# Editing a nanobody against phosphoglycolate phosphatase

The starting design is a 117-residue nanobody that rests its CDR2 and CDR3 loops against phosphoglycolate phosphatase from *Photobacterium rosenbergii*. Every structure and effect on binding here is a prediction, presumably a reasonable guess, and none is measured.

Target sequence: MYLETAEIGYAENHLYAGIRESLDKLKQQGKYRMGVCTSKRADFACQILALFDLHEHFDFVDGGDVGIEKWQQLQVLKEKGVITEKSLMIGDRYVDLTAAHRNGLQSTGVLWGYGSRAELEQHSPRFLFSEPSEMTQI

Starting nanobody: QVQLAESGGGLVQPGGSLRLSCSASGGIFSIYNMGWYRQAPGKQRELVASIFARGRGYTNYADSVKGRFTISRDNVEKRVYLEMNNLKPEDTAVYYCNAWRTLRDYWGQGTQVTVSS

Co-folded model of the target and the binder:
Amino acid sequence: MYLETAEIGYAENHLYAGIRESLDKLKQQGKYRMGVCTSKRADFACQILALFDLHEHFDFVDGGDVGIEKWQQLQVLKEKGVITEKSLMIGDRYVDLTAAHRNGLQSTGVLWGYGSRAELEQHSPRFLFSEPSEMTQI
Amino acid sequence: QVQLAESGGGLVQPGGSLRLSCSASGGIFSIYNMGWYRQAPGKQRELVASIFARGRGYTNYADSVKGRFTISRDNVEKRVYLEMNNLKPEDTAVYYCNAWRTLRDYWGQGTQVTVSS
């Protein structure tokens, strides 16, 4: 199961370079079930995915709410059997990595979003990707 | 606050079929993930099937029911269903409807399913 924040795909109504191609390839490969775990509201996240024609790439969208932290979202997903310790959390900020590790998941940091290499490396991601195409090679 | 009511339980012979229904009231049904759990006497409550509210409607099943049970939902009627086919004596349990999202978790009263000759 791939989990990702919505923030690794886009900024300001614009997809990051290579994201569409990589998500298309992941969908074609069919190797992983894919989901979105975002701190934003799920209805807003779904609207953005639809705008970019990516709605069909994700099996589920889990959104945040006031007072809900990422590690709690992952904890409930794990308790409900949606994700396991074999799941990989992909994010662009350290909170994505620590939330994953707190739940016994492995993590990946991505360098094309908002977090720096220094921020992400401090939290021991299993992978650190510099280009979206690297998501298709694991 | 979400309130859940199950129906469709009963006594059925091995190899038979049942359809459980769960109606929801209160709250916004379309934002809640739905599931069915079961609890046999002397055992822990266990997940049977779940279905997500958002995305492609991801479904998950316990290994023991894969290929025999199907979960579905109707957001207009505010219902979730469990179609149970090829029932076995080990499926005997109280079945509970569940509505959930992070920090929100609601349960029905349960409906008895008994598979016996």

Numbering runs sequentially along each chain, without an antibody numbering scheme.

In CDR2, the backbones of R54, R56 and Y58 hydrogen-bond to the target's backbone at F58, D59 and V61, where a loop runs into a strand. Binder F52 lies against the target's hydrophobic F60, L77 and V82. In CDR3, W100 covers target V76, L77, K80 and V82, while N98 and D105 make polar contacts with that same lysine.

## T102Y + D105S

What happens when CDR3 takes on T102Y + D105S? The pair is predicted to be severely damaging, so the start remains the working design.

Binder T102 touches target I68, Q72 and Q73, and binder D105 forms a salt bridge with K80. Serine cannot supply that charge, which may matter, but the edited nanobody is placed too uncertainly to read its contacts.

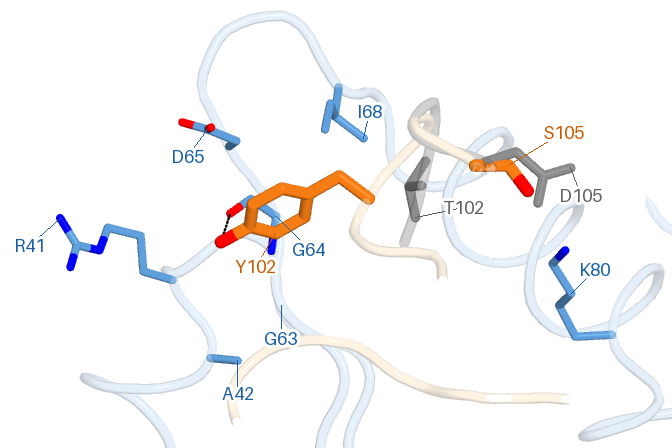
T102Y + D105S near target D65, I68 and K80, with old side chains in gray, new ones in orange and target residues in blue. The close-ups each come from a single predicted structure, whose polar contacts are dashed; only those that persist from model to model count as bonds in the text.

## R54Y + G55N

How does CDR2 respond to R54Y + G55N? This step is predicted to be advantageous, and both edits enter the working design.

Tyrosine lies against the same target helix as arginine, at A42, D43 and C46. Where glycine only brushes the surface, asparagine hydrogen-bonds to the backbone of target H55 and F58 and rests on H55 and V61. These additions may outweigh the backbone bonds lost at binder positions 54 and 56.

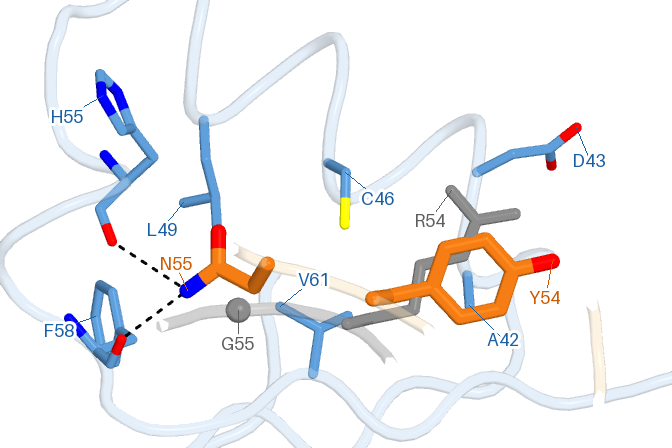
R54Y + G55N beside target A42, D43, C46, H55 and F58.

## Y58R + N98M

What comes of Y58R + N98M? The prediction is that they are highly damaging, and neither is kept.

Binder Y58 hydrogen-bonds to target R33 and lies across R33, D59 and F60, while binder N98 bonds to K80. Arginine would bring positive charge toward R33, and methionine lacks asparagine's amide. Both explanations are tentative, since no reliable arrangement of the complex emerges.

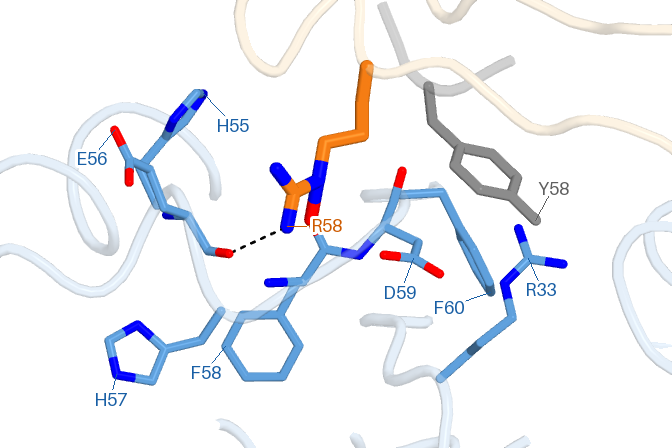
Y58R with target R33, D59 and F60.

## R56N + Y58R + N98A

And Y58R in different company, as R56N + Y58R + N98A? This too is predicted to be very damaging, leaving the working design unchanged.

The edits replace the same partners of target R33 and K80, along with an arginine that touches target H55 and E56. Again the placement is too uncertain to interpret. Y58R is a shared suspect, but both steps also remove binder N98.

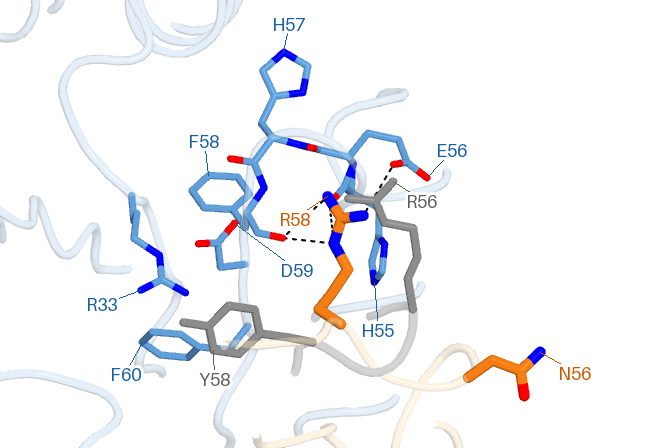
Y58R and R56N alongside target R33, H55, E56 and D59.

## F52M + T59Q

Where does F52M + T59Q lead? To a new working design, as the pair is predicted to be advantageous.

Methionine keeps phenylalanine's contacts with target F60 and V82 but gives up L77, and binder N55 now reaches F60 too. A flexible hydrophobic chain may let the loop settle differently. Binder position 59 has no lasting contact before or after, so the contacts explain little of the gain.

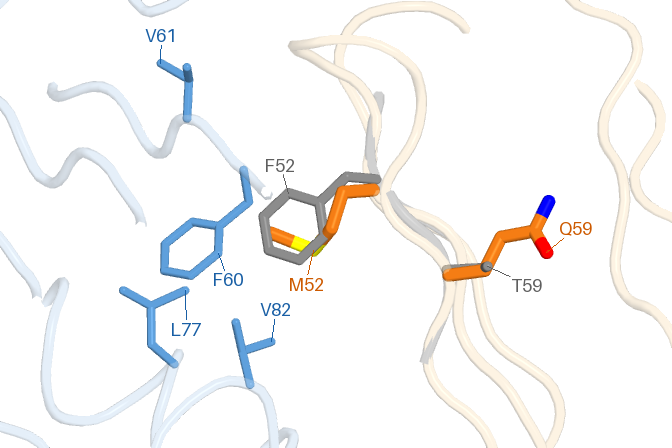
F52M + T59Q with target F60, L77 and V82.

## R56I + L103F

What do the hydrophobic replacements R56I + L103F do? They are predicted to be strongly damaging and are dropped.

Binder R56 here touches target H55 and forms a salt bridge with E56, whereas isoleucine holds on to neither. Phenylalanine keeps leucine's contact with target Q72 and adds I68, but binder N55 slips off F60 and V61. The CDR2 losses plausibly outweigh the extra CDR3 contact.

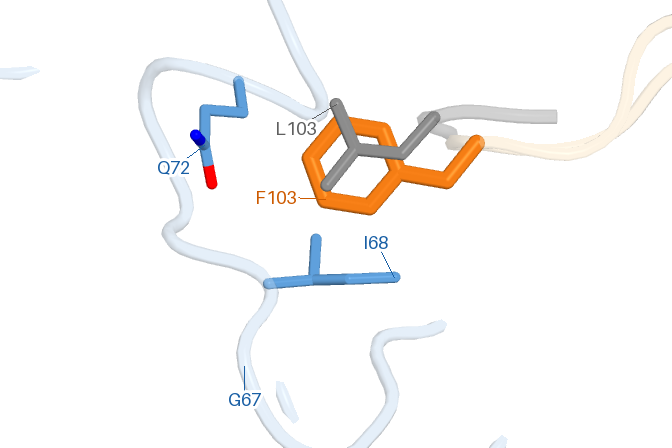
L103F next to target G67, I68 and Q72.

## Y54W + N55K

How do the larger side chains of Y54W + N55K fare? Their predicted effect is severely damaging, so Y54 and N55 stay.

Tryptophan leaves target A42 and D43 and extends toward H55, F60 and V61, where the binder's asparagine sat. Lysine gains a salt bridge with target E56 but lacks asparagine's bonds to the backbone. The two bulky residues seem to rearrange the loop tip at a cost.

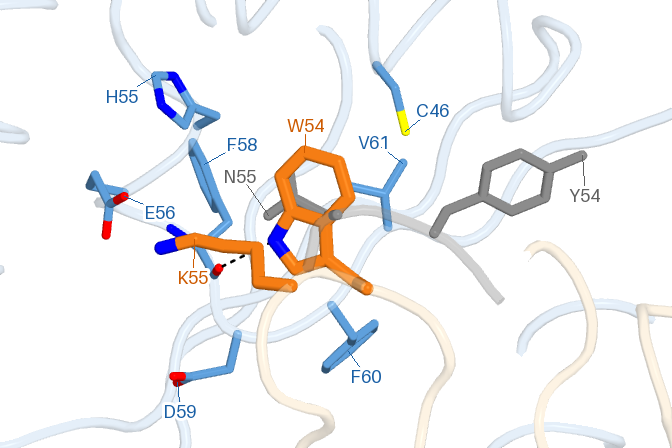
Y54W + N55K among target C46, H55, E56, F60 and V61.

## Y54W + T102Y

What if tryptophan comes with a CDR3 edit, as Y54W + T102Y? The combination is predicted to be damaging and is set aside.

This time tryptophan stays on target A42, D43 and C46 and adds V61. The new tyrosine keeps target I68 but trades Q72 and Q73 for the G63–D65 loop, bonding to the backbone of G64. Binder W100 loses target V82, suggesting that CDR3 is pulled slightly out of position.

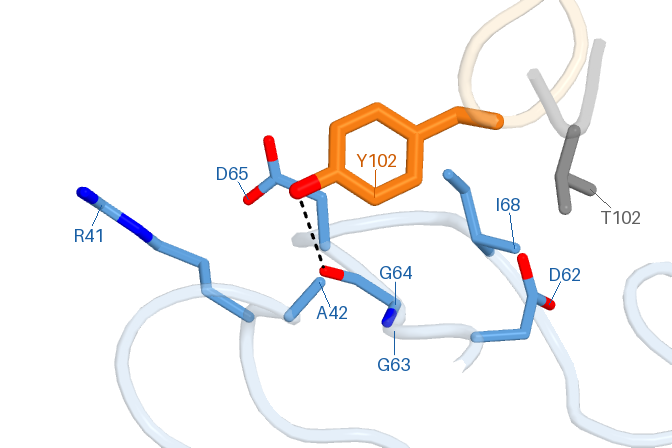
T102Y by target G63, G64, D65 and I68.

## Y54G + Y58F

What follows from trimming two tyrosines with Y54G + Y58F? The step is predicted to be highly damaging, and both tyrosines remain.

Glycine leaves the target helix mostly uncovered, only grazing C46 and nearby V61. Phenylalanine still rests on target R33 and D59 but has no hydroxyl to bond with R33. Binder N55 also loses its hydrogen bonds, and new backbone bonds to target D59 and V61 apparently do not compensate.

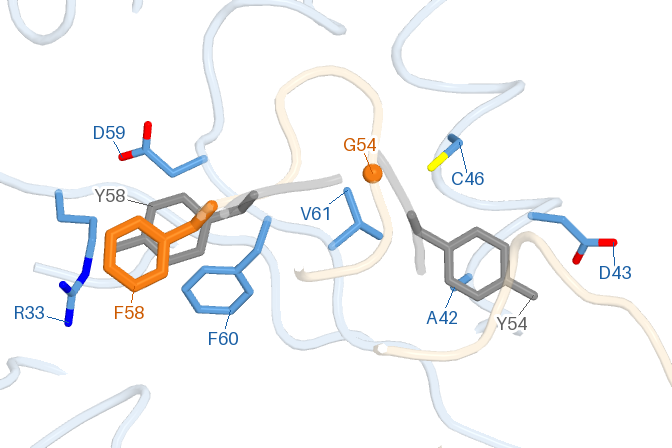
Y54G + Y58F with target R33, A42, D43, C46 and D59.

## M52F + Y54G + Y58F

Does adding the original phenylalanine, in M52F + Y54G + Y58F, change the picture? The trio is likewise predicted to be very damaging, and the working design stands.

Binder F52 touches target F60 and V82, just as methionine does. Most of the helix contact at binder position 54 disappears again, as do the hydrogen bonds from Y58 and N55. The nanobody also shifts on the target, consistent with a loosened CDR2.

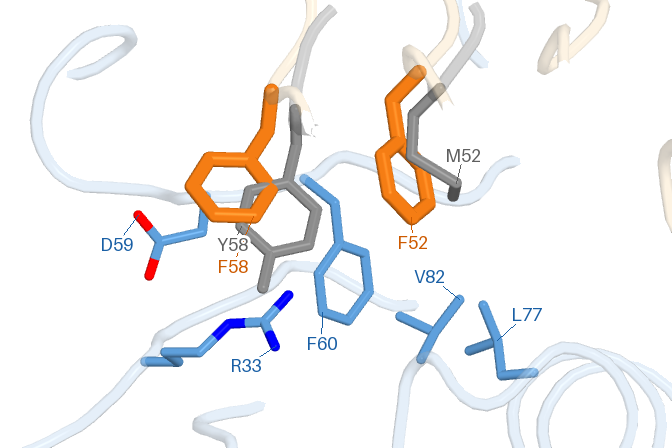
Y58F and M52F near target R33, D59, F60 and V82.

## I31S + N55G + T102N

What is the effect of I31S + N55G + T102N, one edit in each CDR? Together they are predicted to be advantageous, and all are carried forward.

Glycine gives up asparagine's side-chain contacts and bonds to target H55 through its own backbone. Binder R56 regains its backbone bonds with target F58 and D59, perhaps because glycine lets the loop turn more freely. Binder N102 keeps only target I68, and position 31 has no persistent contact either way. No edit can be credited alone.

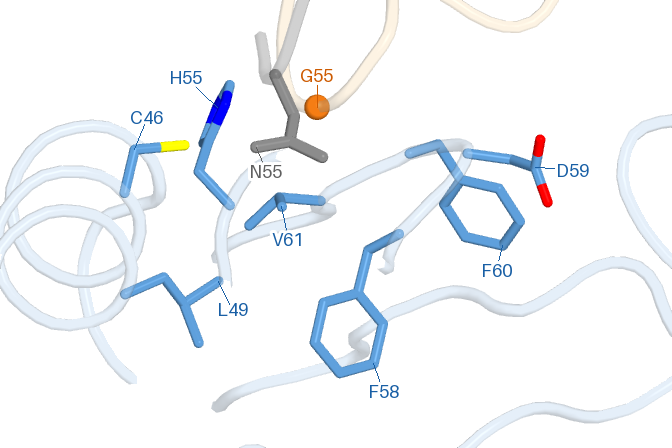
N55G beside target H55, F58, D59 and V61.

## M52L + Y54G

With glycine back at binder position 55, how does M52L + Y54G play out? It is predicted to be damaging and is not adopted.

Leucine matches methionine's contacts with target F60 and V82, but glycine merely skims the surface that tyrosine covered. Binder R56 loses its backbone bond to target D59, and binder N98 its bond to K80. Despite new polar contacts elsewhere, the missing tyrosine looks the likelier cause.

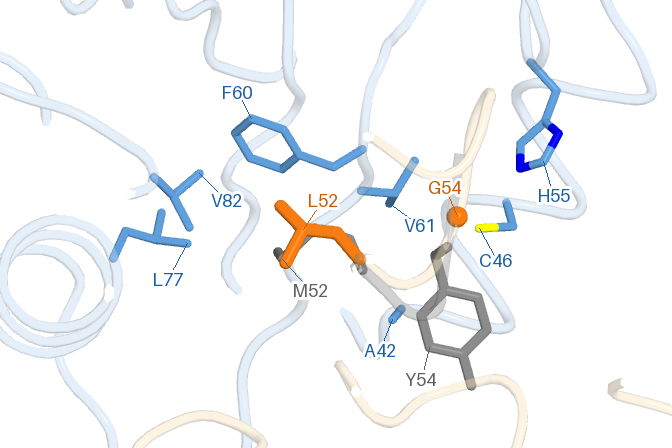
M52L + Y54G with target A42, C46, F60 and V82.

## Y54R + N98Q

What about Y54R + N98Q, which restores the starting arginine? These edits are predicted to be tolerated, with essentially no change, so the working design keeps Y54 and N98.

Arginine covers target A42, D43 and C46, suggesting that its long side chain can stand in for the ring. The backbone bond to target V61 goes, and glutamine makes only glancing contact with target K80, so neither original hydrogen bond seems essential here.

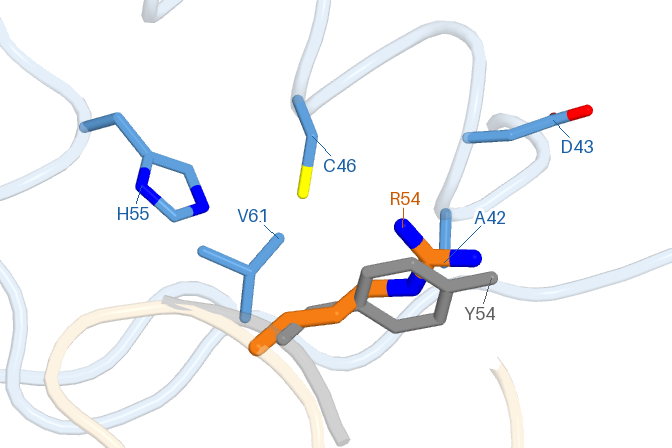
Y54R against target A42, D43 and C46.

## W100L + N102S

How does CDR3 handle the smaller residues of W100L + N102S? This change is predicted to be damaging and is left behind.

Leucine retains target V76 and K80 but misses V82, which tryptophan's broad ring reaches. Serine exchanges asparagine's contact with target I68 for a hydrogen bond to D65. Reduced hydrophobic coverage may explain the result, even though binder framework residues Y37 and L47 now meet K80.

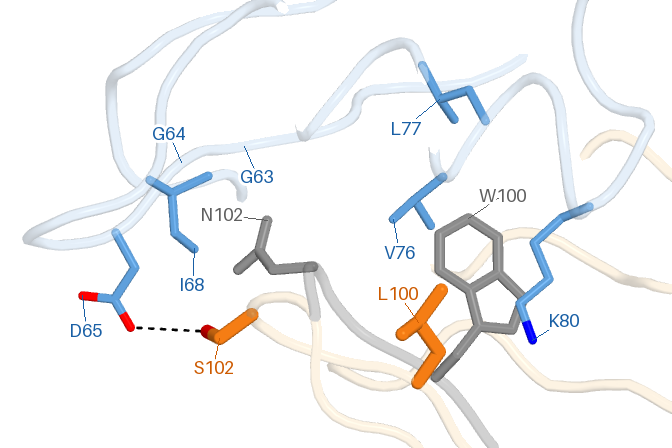
W100L + N102S near target D65, I68, V76 and K80.

## N33S + R56N

What does N33S + R56N bring? The predicted effect is damaging, and neither edit stays.

Binder position 33 has no stable contact in either form. At 56, asparagine still hydrogen-bonds to the target backbone but cannot replace arginine's salt bridge with D59. Binder G55, G57 and Y58 also lose backbone hydrogen bonds, so arginine may help align the whole segment.

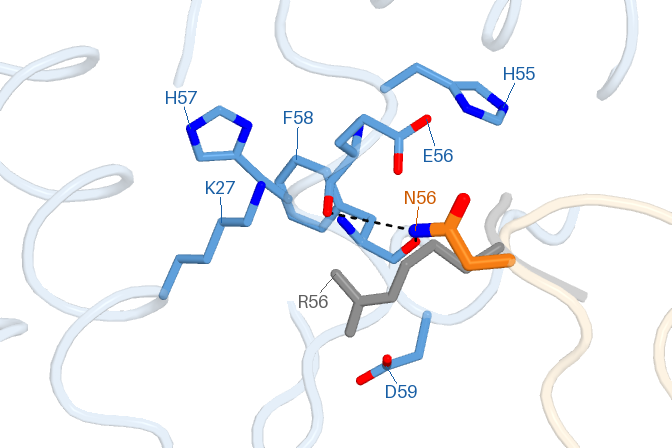
R56N alongside target E56, F58 and D59.

## Y54F + Y58E

How does the interface take Y54F + Y58E? The pair is predicted to be damaging, so the tyrosines are retained.

Phenylalanine preserves the contacts of binder Y54, which points suspicion at position 58. There glutamate forms a salt bridge with target R33, but it loses V82 and sits close to the negatively charged D59. Repulsion from one neighbor may offset attraction to the other.

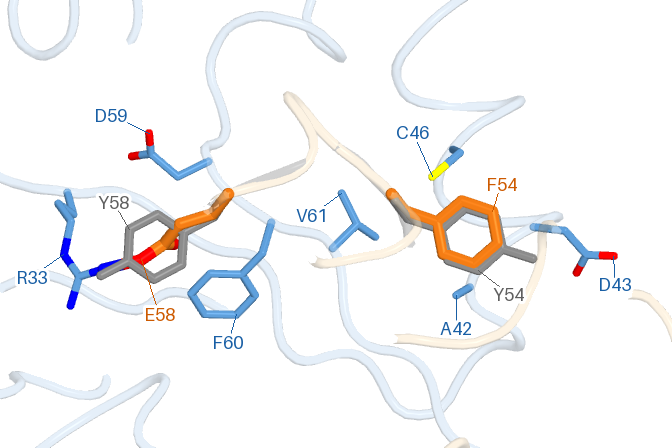
Y54F + Y58E with target R33, D43, C46 and D59.

## Y54K + G55F + N102L

What results from Y54K + G55F + N102L? The set is predicted to be severely damaging and is discarded.

Lysine scarcely reaches target A42, abandoning tyrosine's other contacts. Phenylalanine spreads over target C46, L49, H55 and their neighbors, but glycine's bond to H55 goes, as does binder R56's backbone bond to target F58. Leucine adds target G64 and D65 to I68. Bulk at the CDR2 tip may disrupt more than it adds.

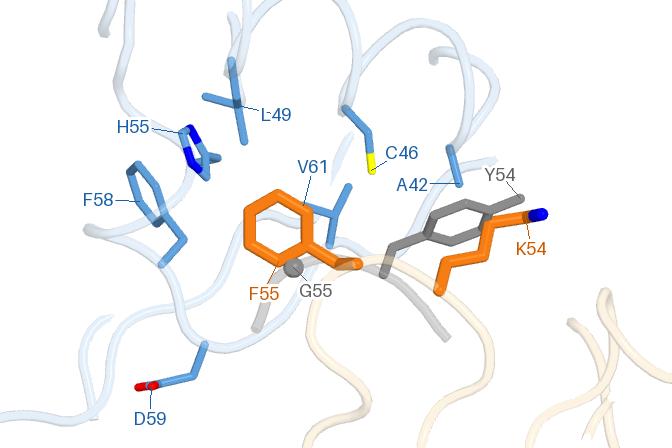
G55F and Y54K among target A42, C46, L49, H55 and F58.

## The resulting design

The best design overall carries I31S + F52M + R54Y + T59Q + T102N, with position 55 back at glycine. Its interface is confidently modelled, and the combined edits are predicted to be highly advantageous over the start.

Final nanobody: QVQLAESGGGLVQPGGSLRLSCSASGGIFSSYNMGWYRQAPGKQRELVASIMAYGRGYQNYADSVKGRFTISRDNVEKRVYLEMNNLKPEDTAVYYCNAWRNLRDYWGQGTQVTVSS

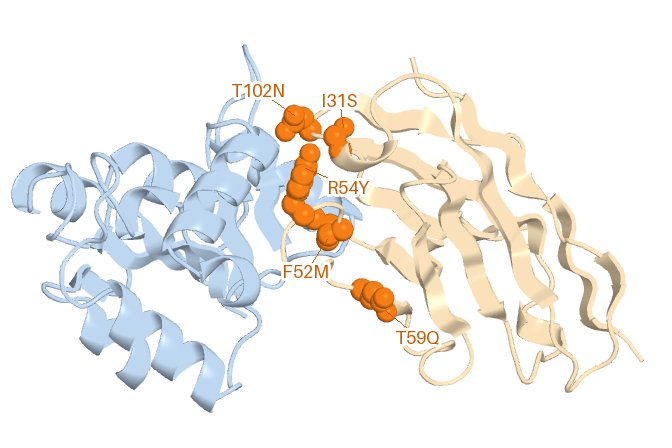
The whole final complex, with the target in pale blue, the binder in pale orange and side chains that differ from the start as orange spheres.

## What this target wants

Because every step combines edits, preferences at single positions are inferences. The predictions favor a CDR2 whose backbone pairs with target F58, D59 and V61. On the binder, that goes with a hydrophobic residue such as methionine at 52, and tyrosine, or possibly arginine, at 54 to cover the target helix. Glycine suits 55, though asparagine also fits. Arginine at 56 complements the target's acidic E56 and D59, while tyrosine at 58 offers a neutral ring and hydroxyl beside the oppositely charged R33 and D59.

In CDR3, the predictions favor broad W100 over target V76, K80 and V82, a compact polar residue such as asparagine at 102, and an amide at 98 and aspartate at 105 near target K80.

They disfavor designs with glycine, lysine or tryptophan at binder position 54, large side chains at 55 or 102, a smaller one at 100, loss of the positive charge at 56, or either charge at 58.